A nanobody against the Tse2 toxin domain, one replacement at a time

The starting design was a 123-residue nanobody (VHH) that sat against its target, a Tse2 ADP-ribosyltransferase toxin domain-containing protein from Gammaproteobacteria, using all three CDR loops and part of its framework. Every structure and every change in binding described here came from prediction, not measurement.

Target sequence: MREKTLYILAEDLYRMGNSSSSRLANVRRSDINTREIGETDFIVADNNGVSVFTKEGLDECPLTGWVWELKAGTILPAGLTIVKRGSKGHHMIVPAENMPLAKYISLLESVAMFCEKQYMKRA

Starting nanobody: QVQLVETGGGLVQPGGSLRLSCTASGFTKRVLASNWVRQAPGKGLEWLSGIRGDSGRTYYVDSVKGRFTISRDNAKNTLYLQMNSLQPDDTAVYFCARTARSGSDKKDPTIYWGQGTQVTVSS

In silico complex, binder last:
């Protein structure tokens, strides 16, 4: 068992949600690419997924809502990784390989359990 | 010189119970979380449960909720996993893992692994 097969968060990351949920597992189809294999939709591993932000990236984000924190040191379930996007502090939790979309969502649900509600962010 | 040592594995019949222990020595780093991870024959790593270093908040993957309980004794520097209602599917090598930050806050956290203990559930 080696660290290369499990991703560990290097820093605190933040997700905008509502008062009861981080909405981390709320995957928008417009944000991802899928491929149908048989009768099953697969998410394509092309570095698209759900957004999370560093504190600096969050402070520059125009969105309002409840801030949820995913602390440094959290181990992601196998099959998920994090990539940086173009803007500073913007990251995405993405599938490490093509997988059924339902599996990707289920993995995100398990990560959402580590998120802790912090405060209400205004624009 | 960090060392994590798991004990308590063994052979148990379906429906049985085991209590795993993981004792740490030589650990001077700031612990972010302590975790149990398993690897079934021919499969990848599966994160099962964690306990946060500061808050003591516990987390479980759905497949073990209600059956497994993570706990710790900070005075003995020991992590526990109480496993009840064991089934053949729980057969695996069980590892404890600590995520910790070494030195400055800007260094990435590291996962420290134990050697593992075998749990076999078979009639």
């Amino acid at each position: 068992m080696r660290e290369k097969t499990l991703y560990i968060l290097a820093e605190d990351l933040y997700r905008m949600g509502n008062s009861s949920s981080s909405r981390l597992a709320n995957v928008r189809r417009s944000d991802i690419n899928t491929r149908e294999i048989g009768e099953t939709d697969f998410i394509v591993a092309d570095n698209n997924g759900v957004s999370v932000f560093t504190k600096e990236g969050l402070d520059e984000c125009p969105l309002t809502g409840w801030v949820w924190e995913l602390k440094a040191g959290t181990i992601l379930p196998a099959g998920l990784t994090i990539v940086k996007r173009g803007s500073k502090g913007h990251h995405m939790i993405v599938p490490a390989e093509n997988m059924p979309l339902a599996k990707y969502i289920s993995l995100l649900e398990s990560v959402a359990m580590f998120c802790e509600k912090q405060y209400m962010k205004r624009a | 010189q960090v060392q994590l040592v798991e004990t308590g594995g063994g052979l148990v019949q379906p429906g049985g119970s085991l209590r795993l222990s993981c004792t740490a020595s030589g650990f001077t780093k700031r612990v972010l979380a302590s975790n149990w991870v398993r690897q079934a024959p021919g499969k990848g790593l599966e994160w099962l449960s964690g306990i946060r270093g500061d808050s003591g908040r516990t987390y479980y993957v759905d497949s073990v909720k209600g059956r497994f309980t993570i706990s710790r004794d900070n005075a003995k520097n020991t992590l526990y996993l109480q496993m009840n209602s064991l089934q053949p599917d729980d057969t695996a090598v069980y590892f404890c893992a600590r995520t910790a930050r070494s030195g400055s806050d800007k260094k990435d956290p590291t996962i420290y692994w134990g050697q593992g203990t075998q749990v076999t559930v078979s009639s």

Residues are numbered sequentially along each chain, not by an antibody scheme. The binder's CDR1 and CDR3 gathered around a target loop carrying Gly73 and Ile75, with CDR3 also reaching the target's Ile8 and Ala10. CDR2 faced the target's Lys71, Thr74, Met113, Phe114 and Glu116. From the framework, Leu45 and Trp47 rested on the target's Leu6 and Phe114, respectively. Each variant was made from the best design so far, the incumbent, and compared with it.

Changing alanine 33 to threonine, in CDR1, strengthened predicted binding. The alanine had made no steady contact, whereas threonine hydrogen-bonded to the backbone of the target's Gly73 and touched its Phe114. Threonine offers both a hydroxyl and a methyl group on a short side chain, which probably suited a spot so close to the target's main chain. Some contacts elsewhere were lost, including that of binder Pro109 with target Ile8, but this variant became the incumbent.

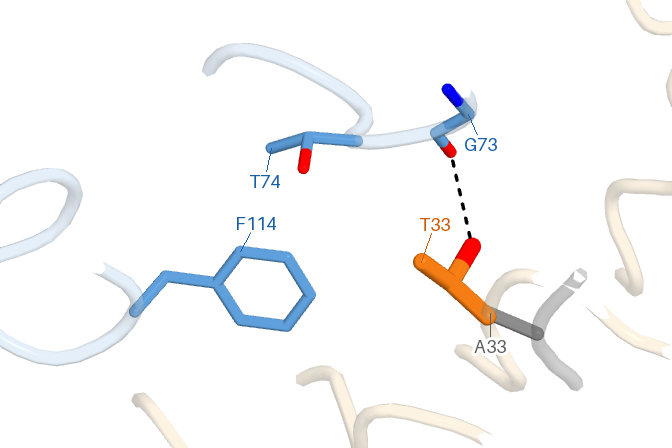
Alanine 33 to threonine, with the old side chain in gray, the new one in orange, and the target's Gly73, Thr74 and Phe114 in blue. The close-ups each come from a single predicted structure, whose polar contacts are dashed; the discussion ignores those that don't recur across predictions.

For serine 55 to aspartate, in CDR2, the computed verdict on binding was unfavorable. Serine had hydrogen-bonded to the target's Glu116, and aspartate put a negative charge beside that same carboxylate. Trading a hydrogen bond for repulsion was the likely cost, and the serine stayed.

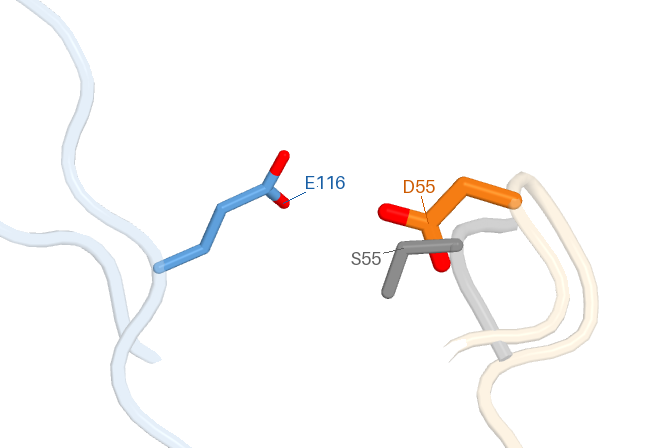
Serine 55 to aspartate, beside the target's Glu116.

The variant changing isoleucine 51 to threonine was predicted to bind about as tightly as the incumbent. Either side chain at this CDR2 position only grazed the target's Phe114, so there was apparently little to gain or lose by making it more polar. The replacement was not carried forward.

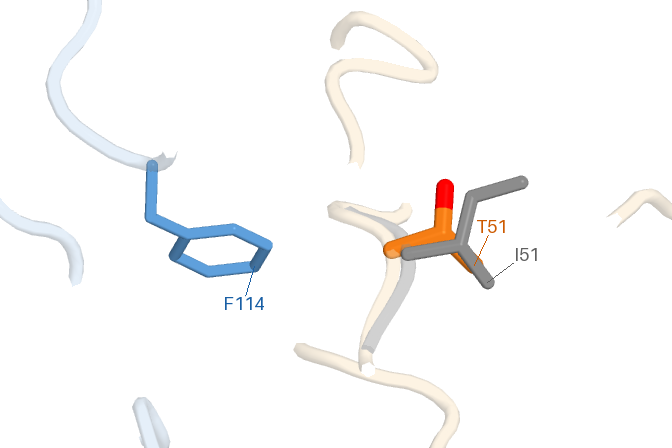
Isoleucine 51 to threonine, with the target's Phe114.

Arginine 57 to leucine, also in CDR2, came out about level with the incumbent in modelled binding. Arginine had hydrogen-bonded to the target backbone at Met113 and Cys115, while leucine leaned on the target's Phe114. The nonpolar contact may have made up for the lost polar ones. Arginine was retained.

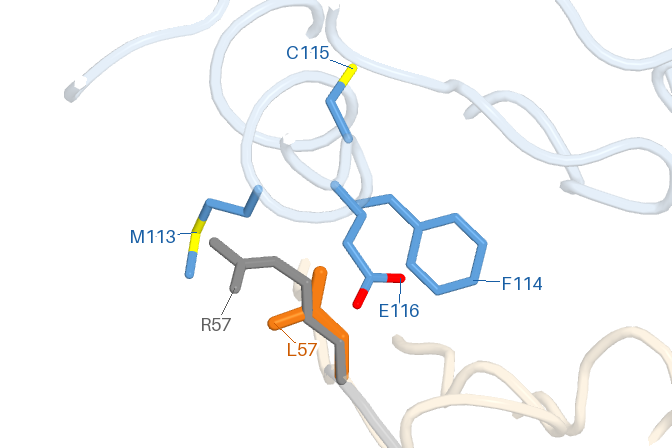
Arginine 57 to leucine, with the target's Met113, Phe114, Cys115 and Glu116.

Changing arginine 52 to tyrosine, in CDR2, was predicted to strengthen binding. Arginine had formed salt bridges with the target's Glu69 and Glu116 and contacted its Phe114, but had also held a positive charge close to its Lys71. Tyrosine lay against that lysine and hydrogen-bonded to the target's Thr74. Meanwhile, the binder's Asp54 no longer sat close to the two glutamates, and its Arg57 gained a hydrogen bond to the backbone of target Phe114. Relief from like charges, together with the new bonds, plausibly outweighed the salt bridges. Tyr52 joined Thr33 in the incumbent.

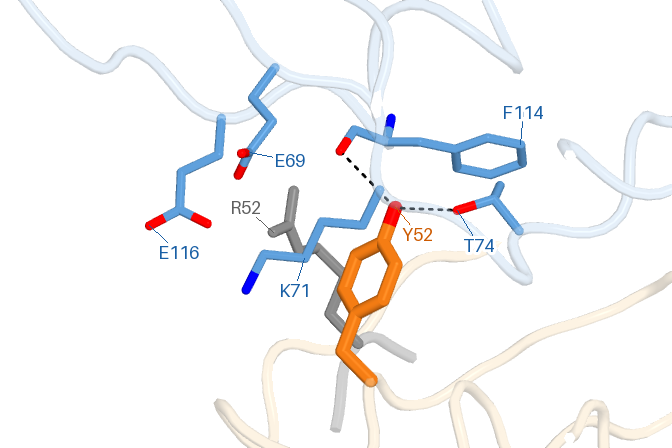
Arginine 52 to tyrosine, among the target's Glu69, Lys71, Thr74, Phe114 and Glu116.

For isoleucine 111 to leucine, in CDR3, the predicted effect on binding was neutral. Isoleucine had touched the target's Ile8 and Ile75, and leucine kept only the contact with Ile8. This position seemed to tolerate a different shape of nonpolar side chain, but with nothing gained, isoleucine remained.

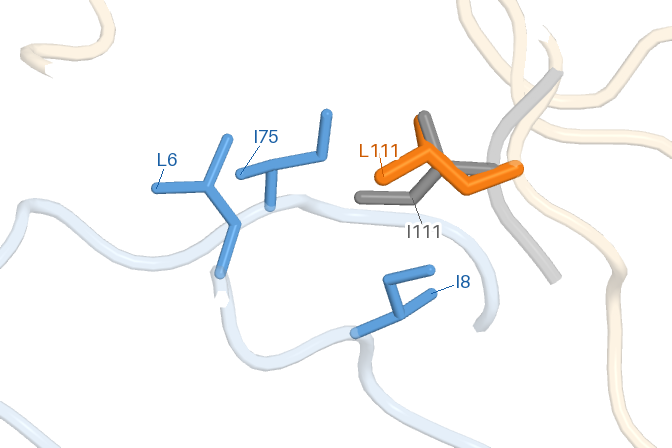
Isoleucine 111 to leucine, with the target's Leu6, Ile8 and Ile75.

The sequence changing leucine 32 to isoleucine, in CDR1, bound far more loosely in the prediction. Both residues rested on the target's Gly73, so the local contact did not explain the size of the loss. Elsewhere, the binder's Arg57 and Arg101 lost their hydrogen bonds to the target backbone at Phe114 and Ala10. Isoleucine branches closer to the main chain and may have shifted how the nanobody sat. Leucine was kept.

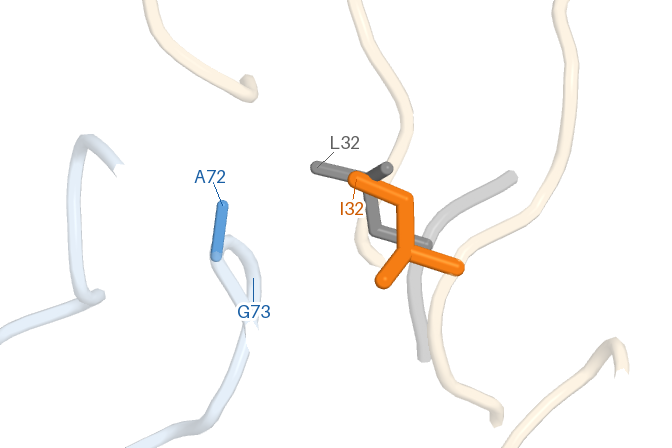
Leucine 32 to isoleucine, beside the target's Ala72 and Gly73.

Returning threonine 33 to alanine was a step back from the incumbent in computed binding. The hydrogen bond to the backbone of the target's Gly73 disappeared, and alanine scarcely reached that residue. The binder's Asp54 also lost a salt bridge with the target's Lys71, and its Arg57 lost part of its hold on the target backbone. Threonine thus appeared to matter with either arginine or tyrosine at position 52, and it stayed.

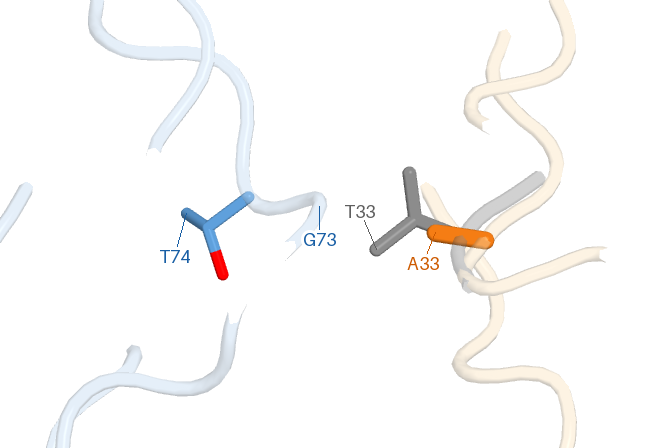
Threonine 33 to alanine, with the target's Gly73 and Thr74.

Changing arginine 57 to tyrosine greatly weakened predicted binding. In this incumbent, arginine hydrogen-bonded along the target backbone at Met113, Phe114 and Cys115. Tyrosine kept only the bond to Met113 and lay against Phe114. Since leucine had been tolerated earlier, lost bonds may not have been the whole reason: the rigid ring may have fitted poorly, or arginine may have become more important once the binder carried Tyr52. The incumbent stood.

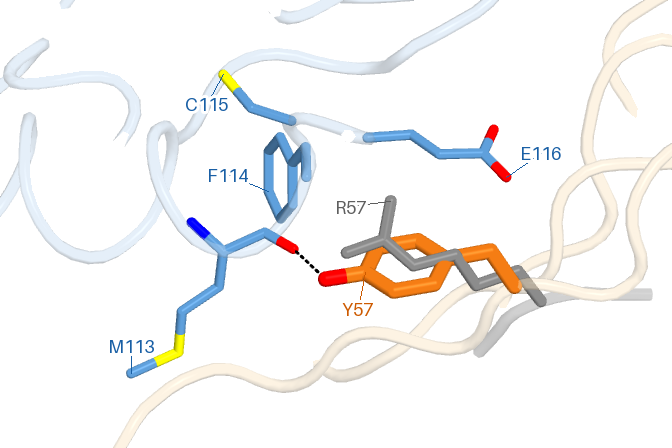
Arginine 57 to tyrosine, along the target's Met113, Phe114, Cys115 and Glu116.

On tyrosine 52 to leucine, the modelled binding verdict was unfavorable. Leucine touched the target's Lys71 and Glu116 but could not hydrogen-bond to its Thr74, and the binder's Arg57 lost its bonds to the target backbone at Met113 and Phe114. Nonpolar contact alone seemed a poor substitute, so tyrosine remained.

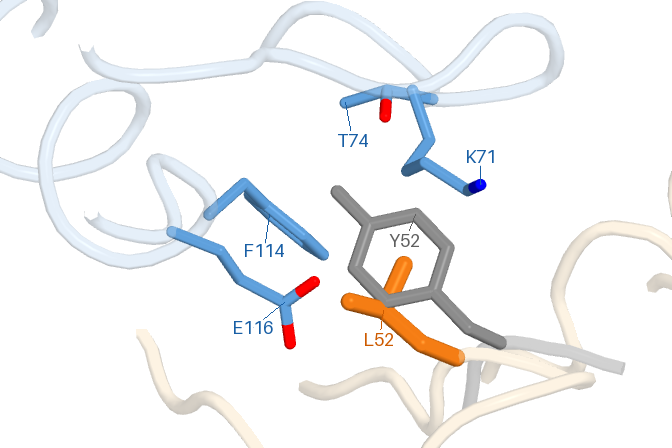
Tyrosine 52 to leucine, with the target's Lys71, Thr74, Phe114 and Glu116.

The variant changing asparagine 35 to valine, at the end of CDR1, was expected to bind more loosely. Asparagine had sat against the target's Ile75, which the shorter valine hardly reached. The binder's Val37 and Leu45 also lost contact with the target's Leu6, as did its Trp47 with the target's Phe114. Although valine might look like the natural partner for an isoleucine, reach and shape probably counted for more than hydrophobicity. The replacement was dropped.

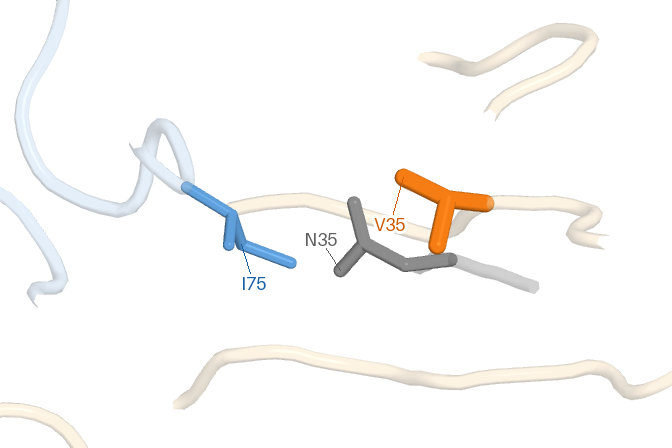
Asparagine 35 to valine, beside the target's Ile75.

Arginine 57 to glutamine fell behind the incumbent in predicted binding. Glutamine made none of arginine's hydrogen bonds to the target backbone from Met113 to Cys115 and merely brushed the target's Glu116. It presumably lacked the length and the broad hydrogen-bond-donating tip needed to span that stretch. New bonds elsewhere, including one from binder Tyr59 to target Glu116, did not make up the difference, and arginine stayed.

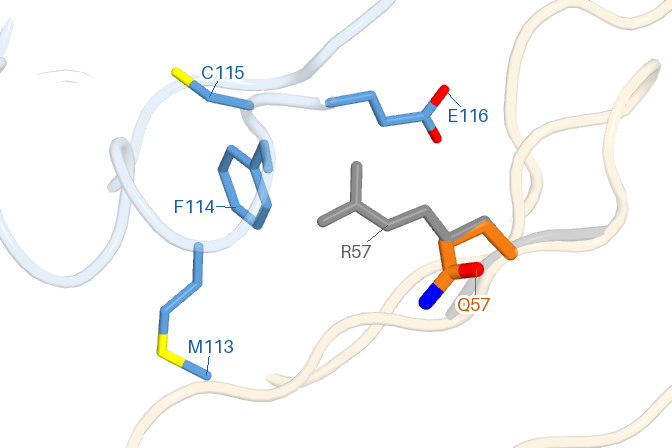
Arginine 57 to glutamine, near the target's Met113, Phe114, Cys115 and Glu116.

Changing tyrosine 52 to methionine weakened computed binding. Methionine preserved the contact with the target's Lys71 but not the hydrogen bond to its Thr74, and the binder's Arg57 again let go of the backbone of target Phe114. As with leucine, the missing polar tip was a plausible cause. The incumbent was unchanged.

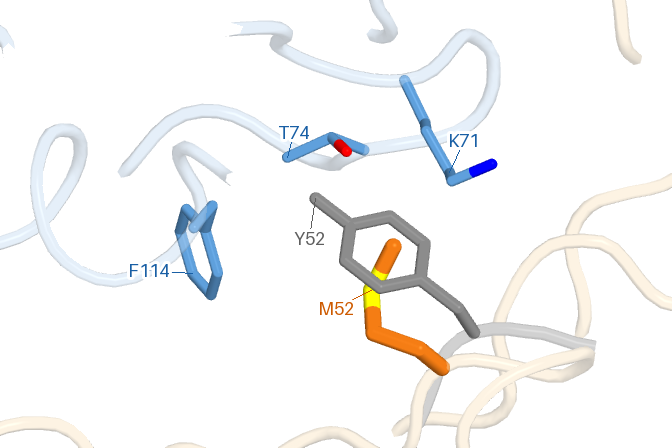
Tyrosine 52 to methionine, with the target's Lys71, Thr74 and Phe114.

For leucine 32 to asparagine, the binding prediction was strongly unfavorable. Leucine had covered the target's Gly73, but this variant could not be placed on the target with confidence, leaving no new contacts to interpret. Asparagine is close to leucine in size, so its polarity was one possible, unconfirmed cause. The variant was set aside.

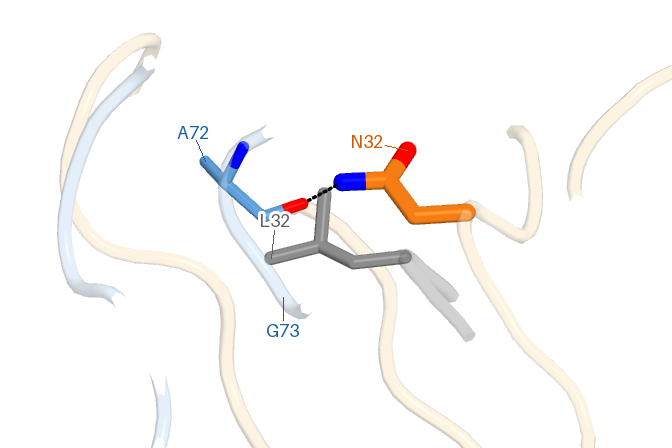
Leucine 32 to asparagine, with the target's Ala72 and Gly73.

The sequence changing leucine 32 to serine was modelled as binding more loosely. The small serine only skimmed the target's Ala72 and Gly73, and the binder's Arg57 and Arg101 lost the same backbone bonds as with isoleucine. Contacts gained elsewhere, such as binder Pro109 with target Ala72, did not compensate. Glycine leaves the main chain exposed, and leucine seemed to have the size and shape to cover it, so leucine remained the favored residue.

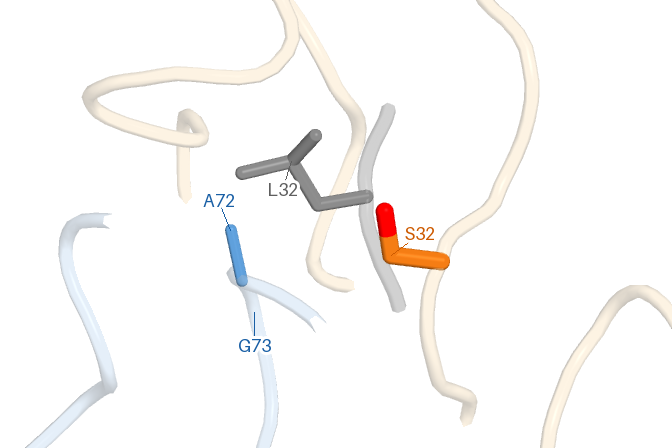
Leucine 32 to serine, near the target's Ala72 and Gly73.

Tyrosine 59 to tryptophan, in CDR2, was a regression from the incumbent in predicted binding. Both rings lay against the target's Phe114, so the larger one found no new partner. The binder's Val37 lost contact with the target's Leu6, and its Arg57 lost the bond to the backbone of target Met113, suggesting that the extra bulk disturbed the fit. Tyrosine was retained.

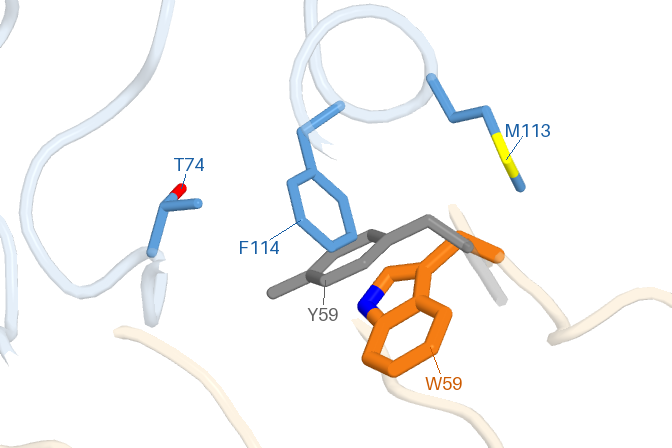
Tyrosine 59 to tryptophan, with the target's Thr74, Met113 and Phe114.

Changing threonine 99 to valine, in CDR3, strengthened modelled binding. Threonine had nestled among the target's Ile8, Gly73 and Ile75 and hydrogen-bonded to the Gly73 backbone. Valine, nearly the same shape with a methyl in place of the hydroxyl, gave up that bond and kept the packing, while the binder's Ile111 gained contact with the target's Glu3. Burying a hydroxyl costs its interactions with water, and beside two isoleucines the hydrogen bond may not have repaid that cost. This variant became the incumbent.

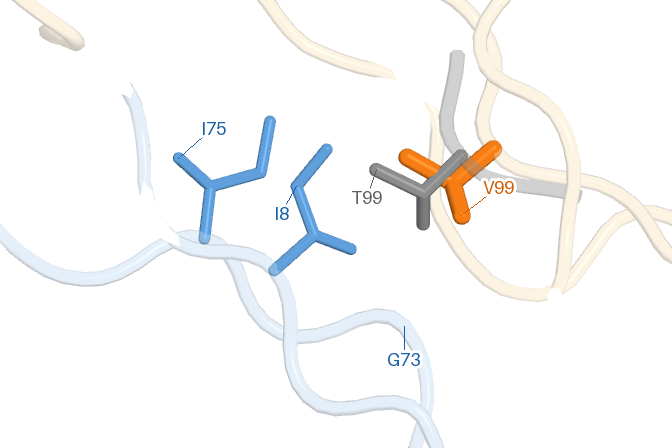
Threonine 99 to valine, among the target's Ile8, Gly73 and Ile75.

For tyrosine 52 to phenylalanine, the computed verdict on binding was strongly unfavorable. The ring still met the target's Lys71, but the hydrogen bond to its Thr74 was gone, as were contacts of the binder's Leu45, Asp62 and Ile111 with the target's Lys4, Ser110 and Glu3, respectively. Because only the hydroxyl had been removed, this was the clearest sign that its bond mattered. Tyrosine stayed.

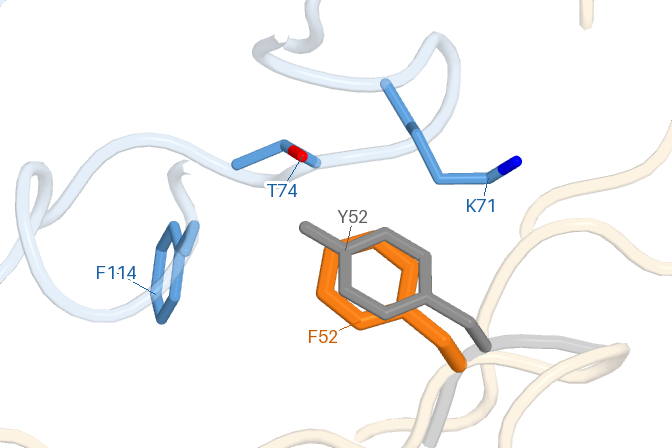
Tyrosine 52 to phenylalanine, with the target's Lys71, Thr74 and Phe114.

The best design overall carried three replacements: alanine 33 to threonine, arginine 52 to tyrosine and threonine 99 to valine. It was predicted to bind far better than the starting design, and its interface was modelled with confidence.

Final nanobody: QVQLVETGGGLVQPGGSLRLSCTASGFTKRVLTSNWVRQAPGKGLEWLSGIYGDSGRTYYVDSVKGRFTISRDNAKNTLYLQMNSLQPDDTAVYFCARVARSGSDKKDPTIYWGQGTQVTVSS

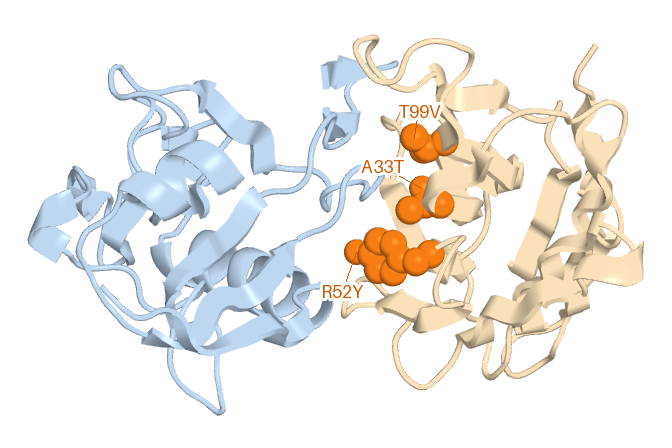
The whole final complex, with the target in pale blue, the binder in pale orange and the side chains that differ from the start as orange spheres.

The predictions favored a binder that closely fitted the target loop from Lys71 to Ile75. On the binder, that meant leucine at 32 to cover the target's Gly73, threonine at 33 to hydrogen-bond to that glycine's backbone, and nonpolar valine at 99 against the target's Ile8 and Ile75. Position 52 did best with tyrosine, which offered a ring to the target's Lys71 and a hydroxyl to its Thr74. Around this core, the predictions favored keeping the binder's Asn35 against target Ile75, its Tyr59 against target Phe114, and its Arg57 along the neighboring target backbone. Nonpolar framework contacts with the target's Leu6 and Phe114 completed the interface, though those framework positions were never varied.

The predictions disfavored a negative charge at binder position 55, next to the target's Glu116, and an isoleucine or a polar side chain at 32. They also went against shortening 33 or 35, dropping the hydroxyl at 52, putting tyrosine or glutamine at 57, and enlarging the ring at 59. Positions 51 and 111 tolerated the replacements tried. Even conservative replacements at 32 and 52 carried large predicted costs, which suggested that this surface was sensitive to exact shape and to the placement of a single hydroxyl.